# A nanobody against an Actinacidiphila bryophytorum metalloprotease

An arginine on one of the target's helices marks this site, meeting both CDR1 and CDR3 of the starting nanobody. The target is a metalloprotease from Actinacidiphila bryophytorum, possibly just one domain of it. All structures and outcomes here come from computer prediction, and none has been measured.

Target sequence: MRIEVTRSGGLAGLTRHAVLDTADHPDAGHLHALAEAALAPSGANRPPYPDGYSYTITTGTATVHCADGDLTPPQRDLIARVLAEGA

Starting nanobody: QVQLVETGGGLVQAGGSLRLSCATSGFISNILNAGWYRQAPGKERELVASIDFNDETDYADSVKGRFTISRDNAKNTISLEMNSLKPDDTAVYYCNINNLDSDSGTNWGQGTQVTVSS

Numbering is sequential along each chain, with no antibody scheme applied. The arginine is target R76, and its helix continues through I79, A80, L83 and A84, a nonpolar surface covered by binder L32, L100 and F53. Binder D52 forms a salt bridge with target R7, while binder N33 and N98 hydrogen-bond to target D68. The binder's framework rests against target loops carrying L11, Y49 and P50.

Every swap is in the binder, and each trial is compared with the baseline, the best design up to that point.

## CDR3 beside target Y49 and G69

Trial 1, S102T+T106D, comes out ahead in the prediction. Binder T102 keeps the backbone hydrogen bond that serine made to target R76. Position 106 goes from grazing target R46 and Y49 to grazing Y49 and G69. Such light contacts do not explain the gain or show which swap supplies it. Both enter the baseline.

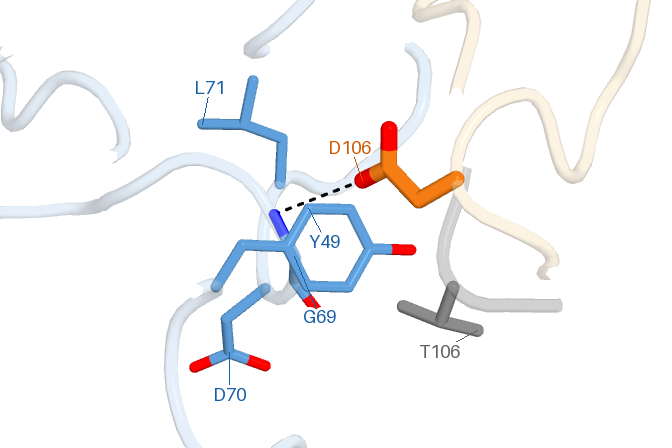
T106D near target Y49, G69, D70 and L71, with the old side chain gray, the new one orange and target residues blue. Dashes in these pictures mark polar contacts in a single prediction; some don't hold up in repeat predictions, and the text doesn't count them.

In trial 2, D101Y+D106N, predicted affinity is much lower. Neither residue at binder 101 has a stable target contact. N106 still brushes target Y49 and G69, and now R46 and P47 too. Asparagine keeps aspartate's shape without its charge, so the charge may matter, though the tyrosine could share the blame.

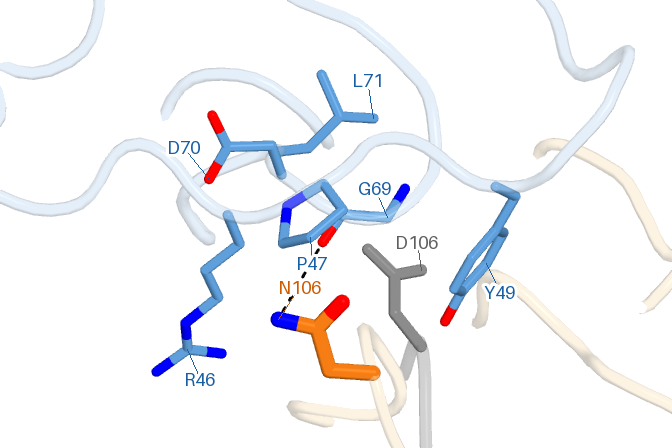
D106N among target R46, P47, Y49 and G69.

With S50A+G105Q in trial 3, computed binding goes down sharply. In CDR2, A50 lacks the serine hydroxyl and loses a faint contact with target Y53. Position 105 trades a light touch on target R76 for contact with R46, and binder Y37 leaves target P50. Replacing a flexible glycine may reshape CDR3.

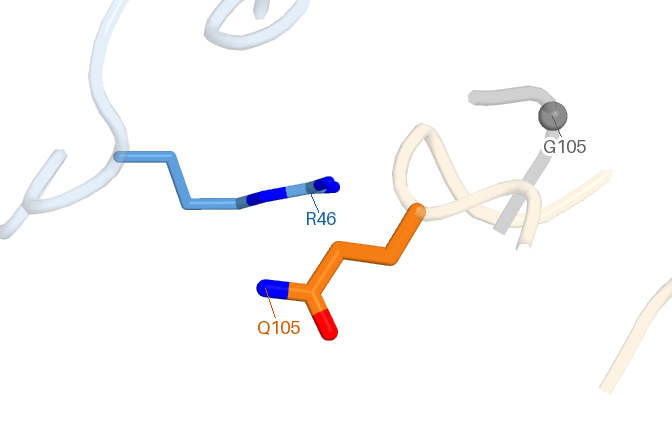
G105Q beside target R46.

Trial 4, D106F alone, is computed to be strongly unfavorable. The phenylalanine finds no lasting partner where aspartate lay near target Y49 and G69. Binder Y37 also loses target P50, and binder T102 its bond to target R76, suggesting that a bulky nonpolar ring here disturbs the wider fit.

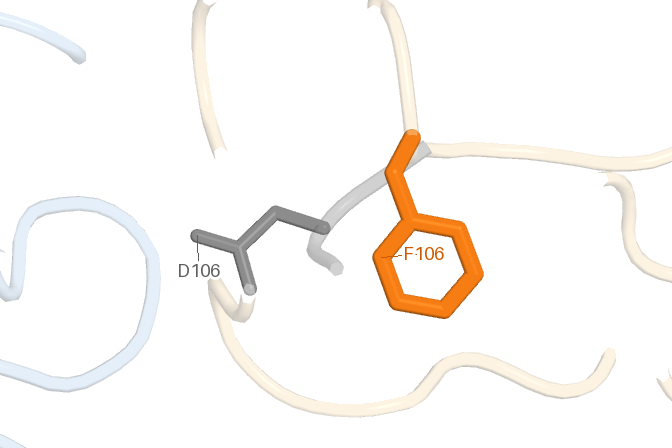
D106F, with no target residue near enough to draw.

## CDR2 and CDR3 around the target's arginines

Trial 5, S50Q+L100Q, falls far behind in the prediction. The binder can no longer be placed reliably, so its new contacts are unknown. Binder L100 had rested on target R76 and A80, a surface that probably suits leucine better than an amide. Glutamine might also crowd the space binder S50 occupied beside target L11 and Y53.

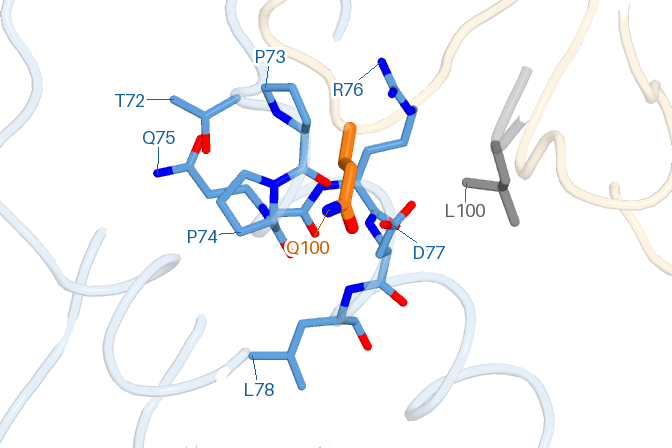
L100Q overlaid on the baseline pose, near target P73, R76 and D77.

Predicted affinity is essentially unchanged by N54Q in trial 6. The longer side chain reaches target R16 and hydrogen-bonds to it, where asparagine had no steady partner. An exposed bond may gain little over bonding to water. The swap is not kept.

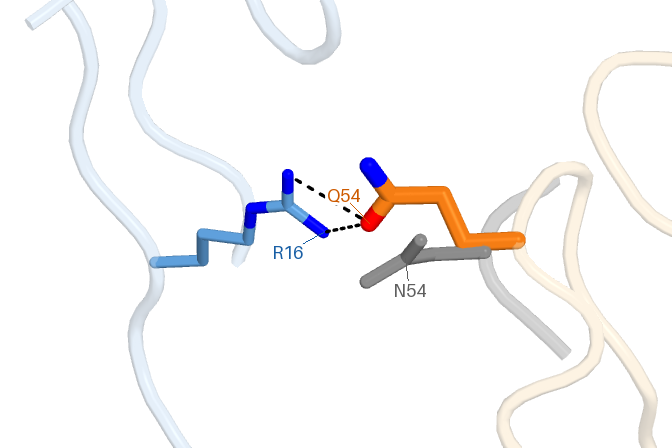
N54Q next to target R16.

For trial 7, E56D+Y59S, predicted affinity decreases. Binder E56 only skimmed target R7 and R16, whereas D56 forms a salt bridge with R16. Position 59 stays marginal to target L11. Binder L32 gains target Y55, but binder L100 loses target A80 and T102 its bond to R76, which may outweigh the new bridge.

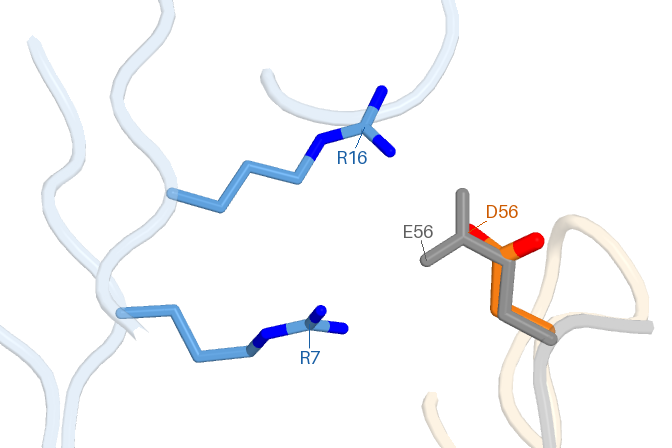
E56D with target R7 and R16.

Trial 8, D52G+N99V, is computed to be unfavorable. Glycine removes the salt bridge to target R7, while binder V99 preserves the backbone bond to target R76. New backbone bonds run from binder D101 to target D77, bringing like charges close, and from binder D106 to target R46. The missing bridge is the likeliest cost.

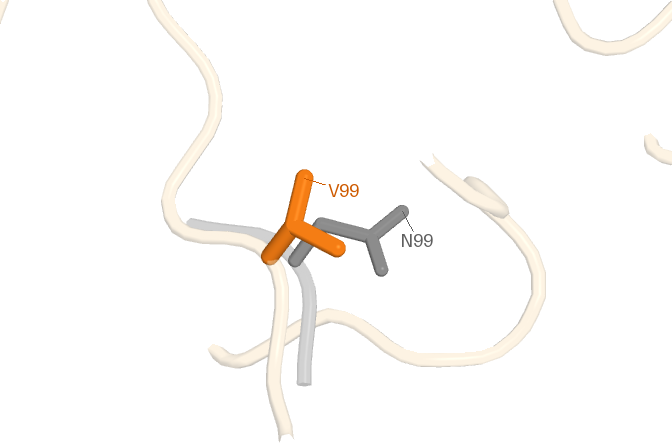
N99V, with no target residue within drawing range.

Computed binding drops steeply in trial 9, D58L+S104K, and the modelled placement becomes uncertain. Binder D58 had lain against target L11, and binder S104 at the edge of target R76. Lysine could be repelled by that arginine, or leucine could fit poorly at 58; the pair leaves this open.

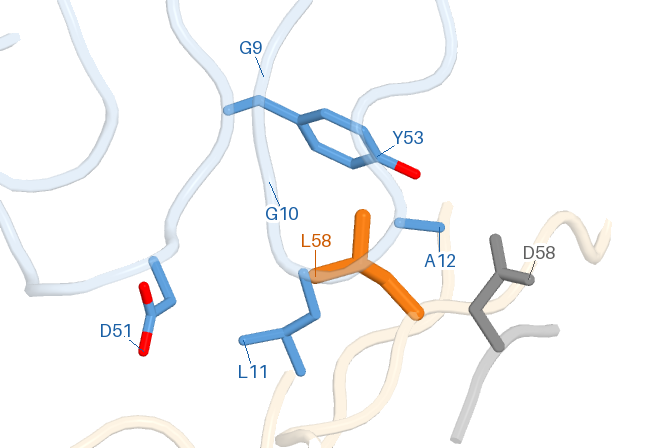
D58L near target L11, A12, D51 and Y53.

Trial 10, D52Q+L100N, also gives much lower predicted affinity, with no dependable model of the complex. It removes both the charge facing target R7 and the leucine covering target R76 and A80. Either loss could be responsible.

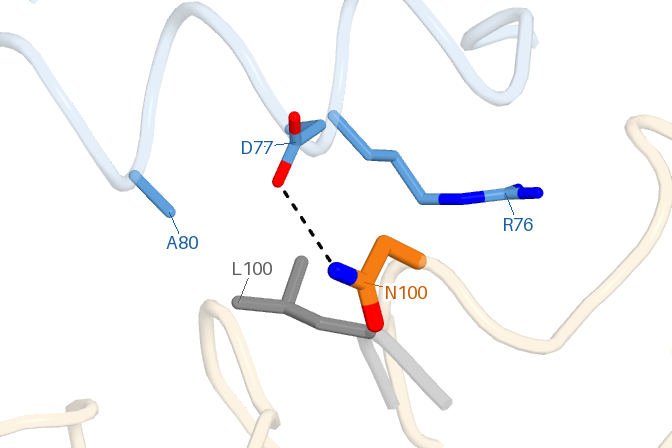
L100N beside target R76, D77 and A80.

D52S+N99F, trial 11, comes out behind in the prediction. Binder S52 only brushes target R7 and Y53, while F99 retains the backbone bond to target R76. As in trial 8, the outcome is consistent with a preference for an acid opposite R7, though position 99 changes too.

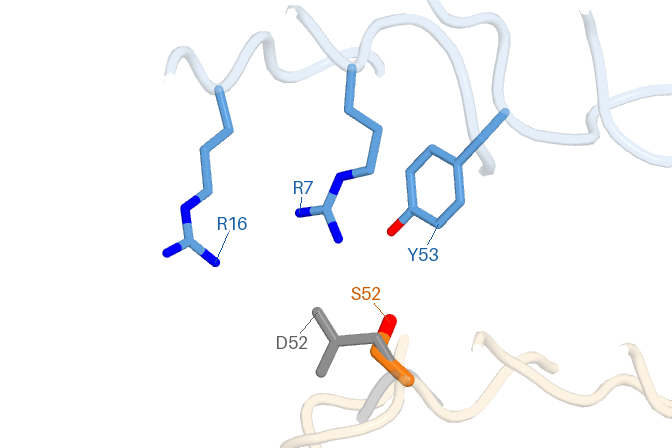
D52S with target R7, R16 and Y53.

In trial 12, N99L+D103E, predicted affinity increases. Binder L99 keeps the backbone bond to target R76, and position 103, once at the fringe of target P73 and R76, now grazes only P73. The new contacts lie elsewhere: binder D106 hydrogen-bonds to target Y49, and the backbone of binder D101 to target D77, despite their like charges. CDR3 may be settling more favorably. Both swaps join the baseline, with the credit undivided.

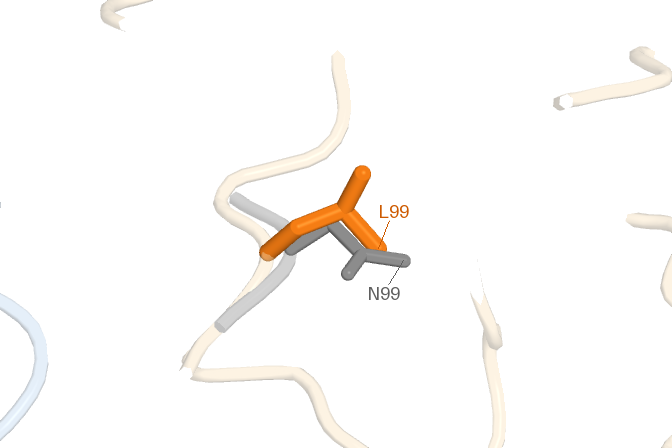
N99L, with no target residue close enough to show.

Trial 13, L99Y+D101Y, leaves computed binding about level. The backbone bonds to target R76 and D77 persist, and binder Y101 lies against D77 without the charge clash. This tolerance hints that D106N drove the loss in trial 2, although the baseline has since changed. Neither tyrosine is kept.

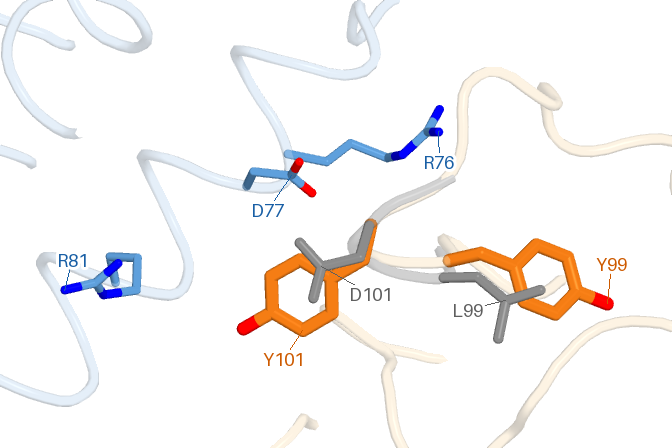
L99Y and D101Y near target R76, D77 and R81.

## The helix face and neighboring target D68

Predicted affinity is lower in trial 14, L32F+L100M. Binder L32 covered target I79 and A80, and phenylalanine adds Y55, L71 and R76. Binder M100 keeps target A80 but loses R76. Binder E56 gains a salt bridge to target R7, and D58 a bond to the backbone of target A12. However, binder N33 loses target Y55, Y37 loses target Y49, and F53 slides from target A84 toward A80.

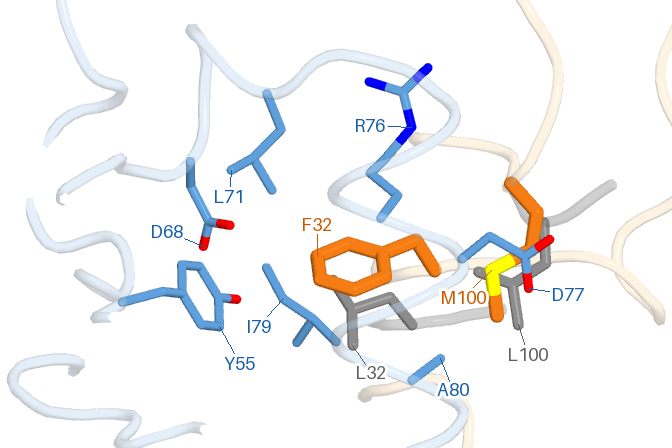
L32F and L100M among target Y55, L71, R76, I79 and A80.

Trial 15, L32F+D58Q, likewise comes out behind in the prediction. Binder Q58 keeps contact with target L11 and adds hydrogen bonds to its backbone and to target Y53. Yet F32 spreads just as before, with the same losses at binder N33, Y37 and F53. The repetition suggests that the larger ring displaces its neighbors.

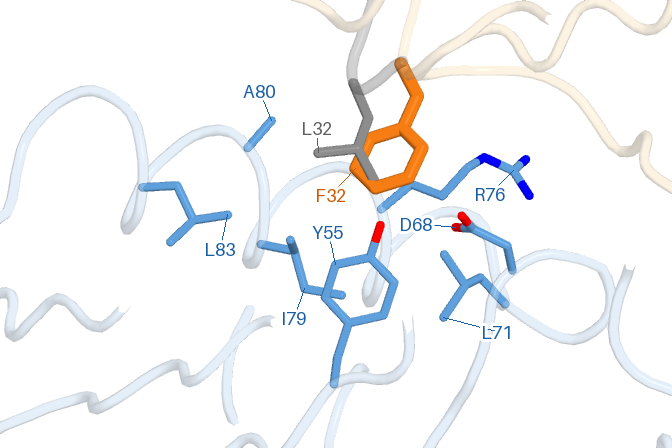
L32F against target Y55, L71, R76, I79 and A80.

Trial 16, F53W+D106Y, is computed to be highly unfavorable and yields no trustworthy binding arrangement. Binder F53 had covered target L83 and A84, while binder D106 bonded to target Y49 and the G69 backbone. A ring at 106 echoes trial 4, so the tryptophan cannot be judged separately.

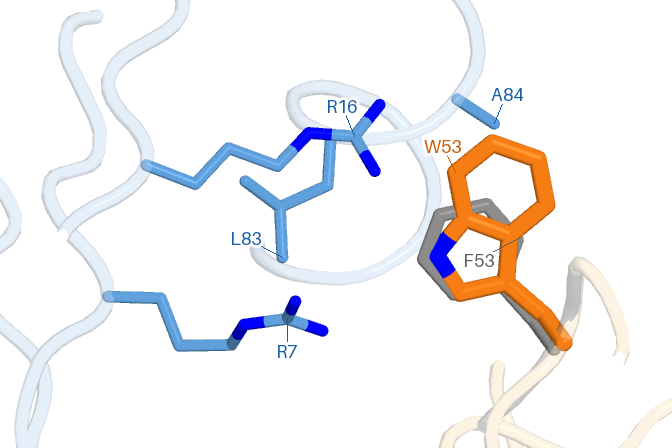
F53W overlaid on the baseline pose, near target R7, R16, L83 and A84.

With L32D+S104T in trial 17, predicted affinity decreases greatly, and the binder's position is again unresolved. Aspartate would put a charge against nonpolar target I79 and A80, a plausible cause. Threonine could also disturb the backbone bond that binder S104 makes to target R76 in this baseline.

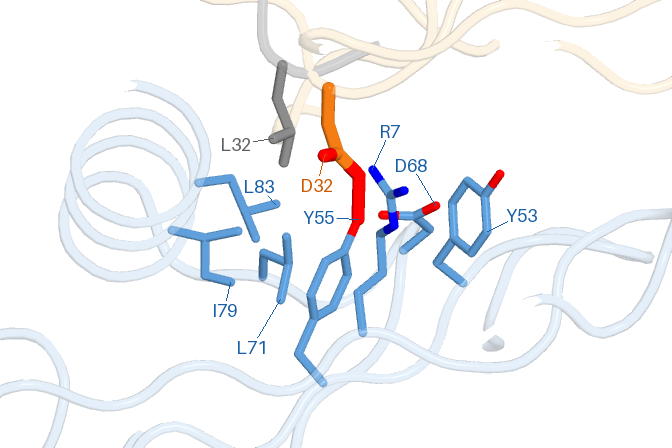
L32D among target Y55, D68, L71, I79 and L83.

Computed binding goes up in trial 18, N98Q. Binder N98 hydrogen-bonded to target D68 and leaned on R76. Glutamine keeps the bond and lies against D68 instead, while binder N33 gives up its own bond to that residue. The extra methylene may let the amide meet the acid more comfortably. The swap is retained.

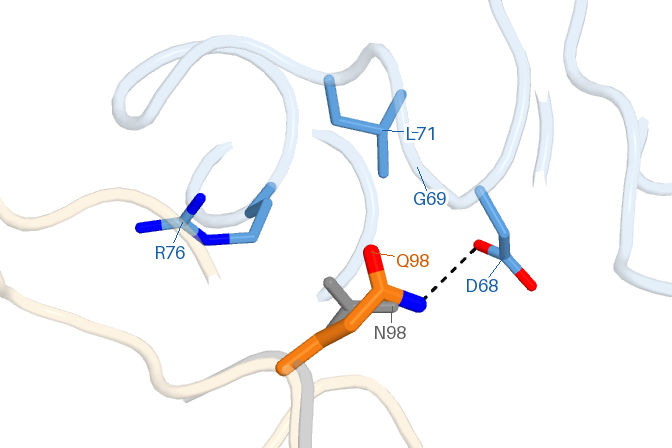
N98Q with target D68, G69, L71 and R76.

## The whole interface

The best design combines N98Q+N99L+S102T+D103E+T106D, all in CDR3. Its predicted affinity is much higher than the starting nanobody's, and its interface is modelled with confidence.

Final nanobody: QVQLVETGGGLVQAGGSLRLSCATSGFISNILNAGWYRQAPGKERELVASIDFNDETDYADSVKGRFTISRDNAKNTISLEMNSLKPDDTAVYYCNIQLLDTESGDNWGQGTQVTVSS

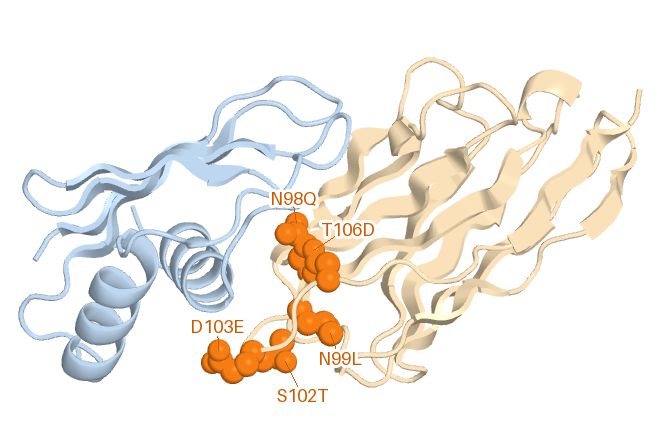
The final complex, with the target pale blue, the binder pale orange and the changed side chains as orange spheres.

The predictions favor nonpolar cover for the target helix: leucines at binder 32 and 100 and phenylalanine at 53. Target R76 is held by the CDR3 backbone at binder 99, 102 and 104, and that bond at 99 survives varied side chains. Around the helix, they favor aspartate at binder 52 for target R7, glutamine at 98 for target D68, and aspartate at 106 for target Y49. Binder N33 bonds to target Y55, while Y37, N96 and W108 surround target Y49, and L47 and D58 meet target L11.

The predictions argue against a ring at binder 106, a ring or charge at 32, an amide at 100, and losing the acid at 52. Only the first is shown by a lone swap; the others are inferred from pairs. Added contacts with target R16 bring no predicted gain in these trials, and new contacts deserve caution whenever they displace existing ones.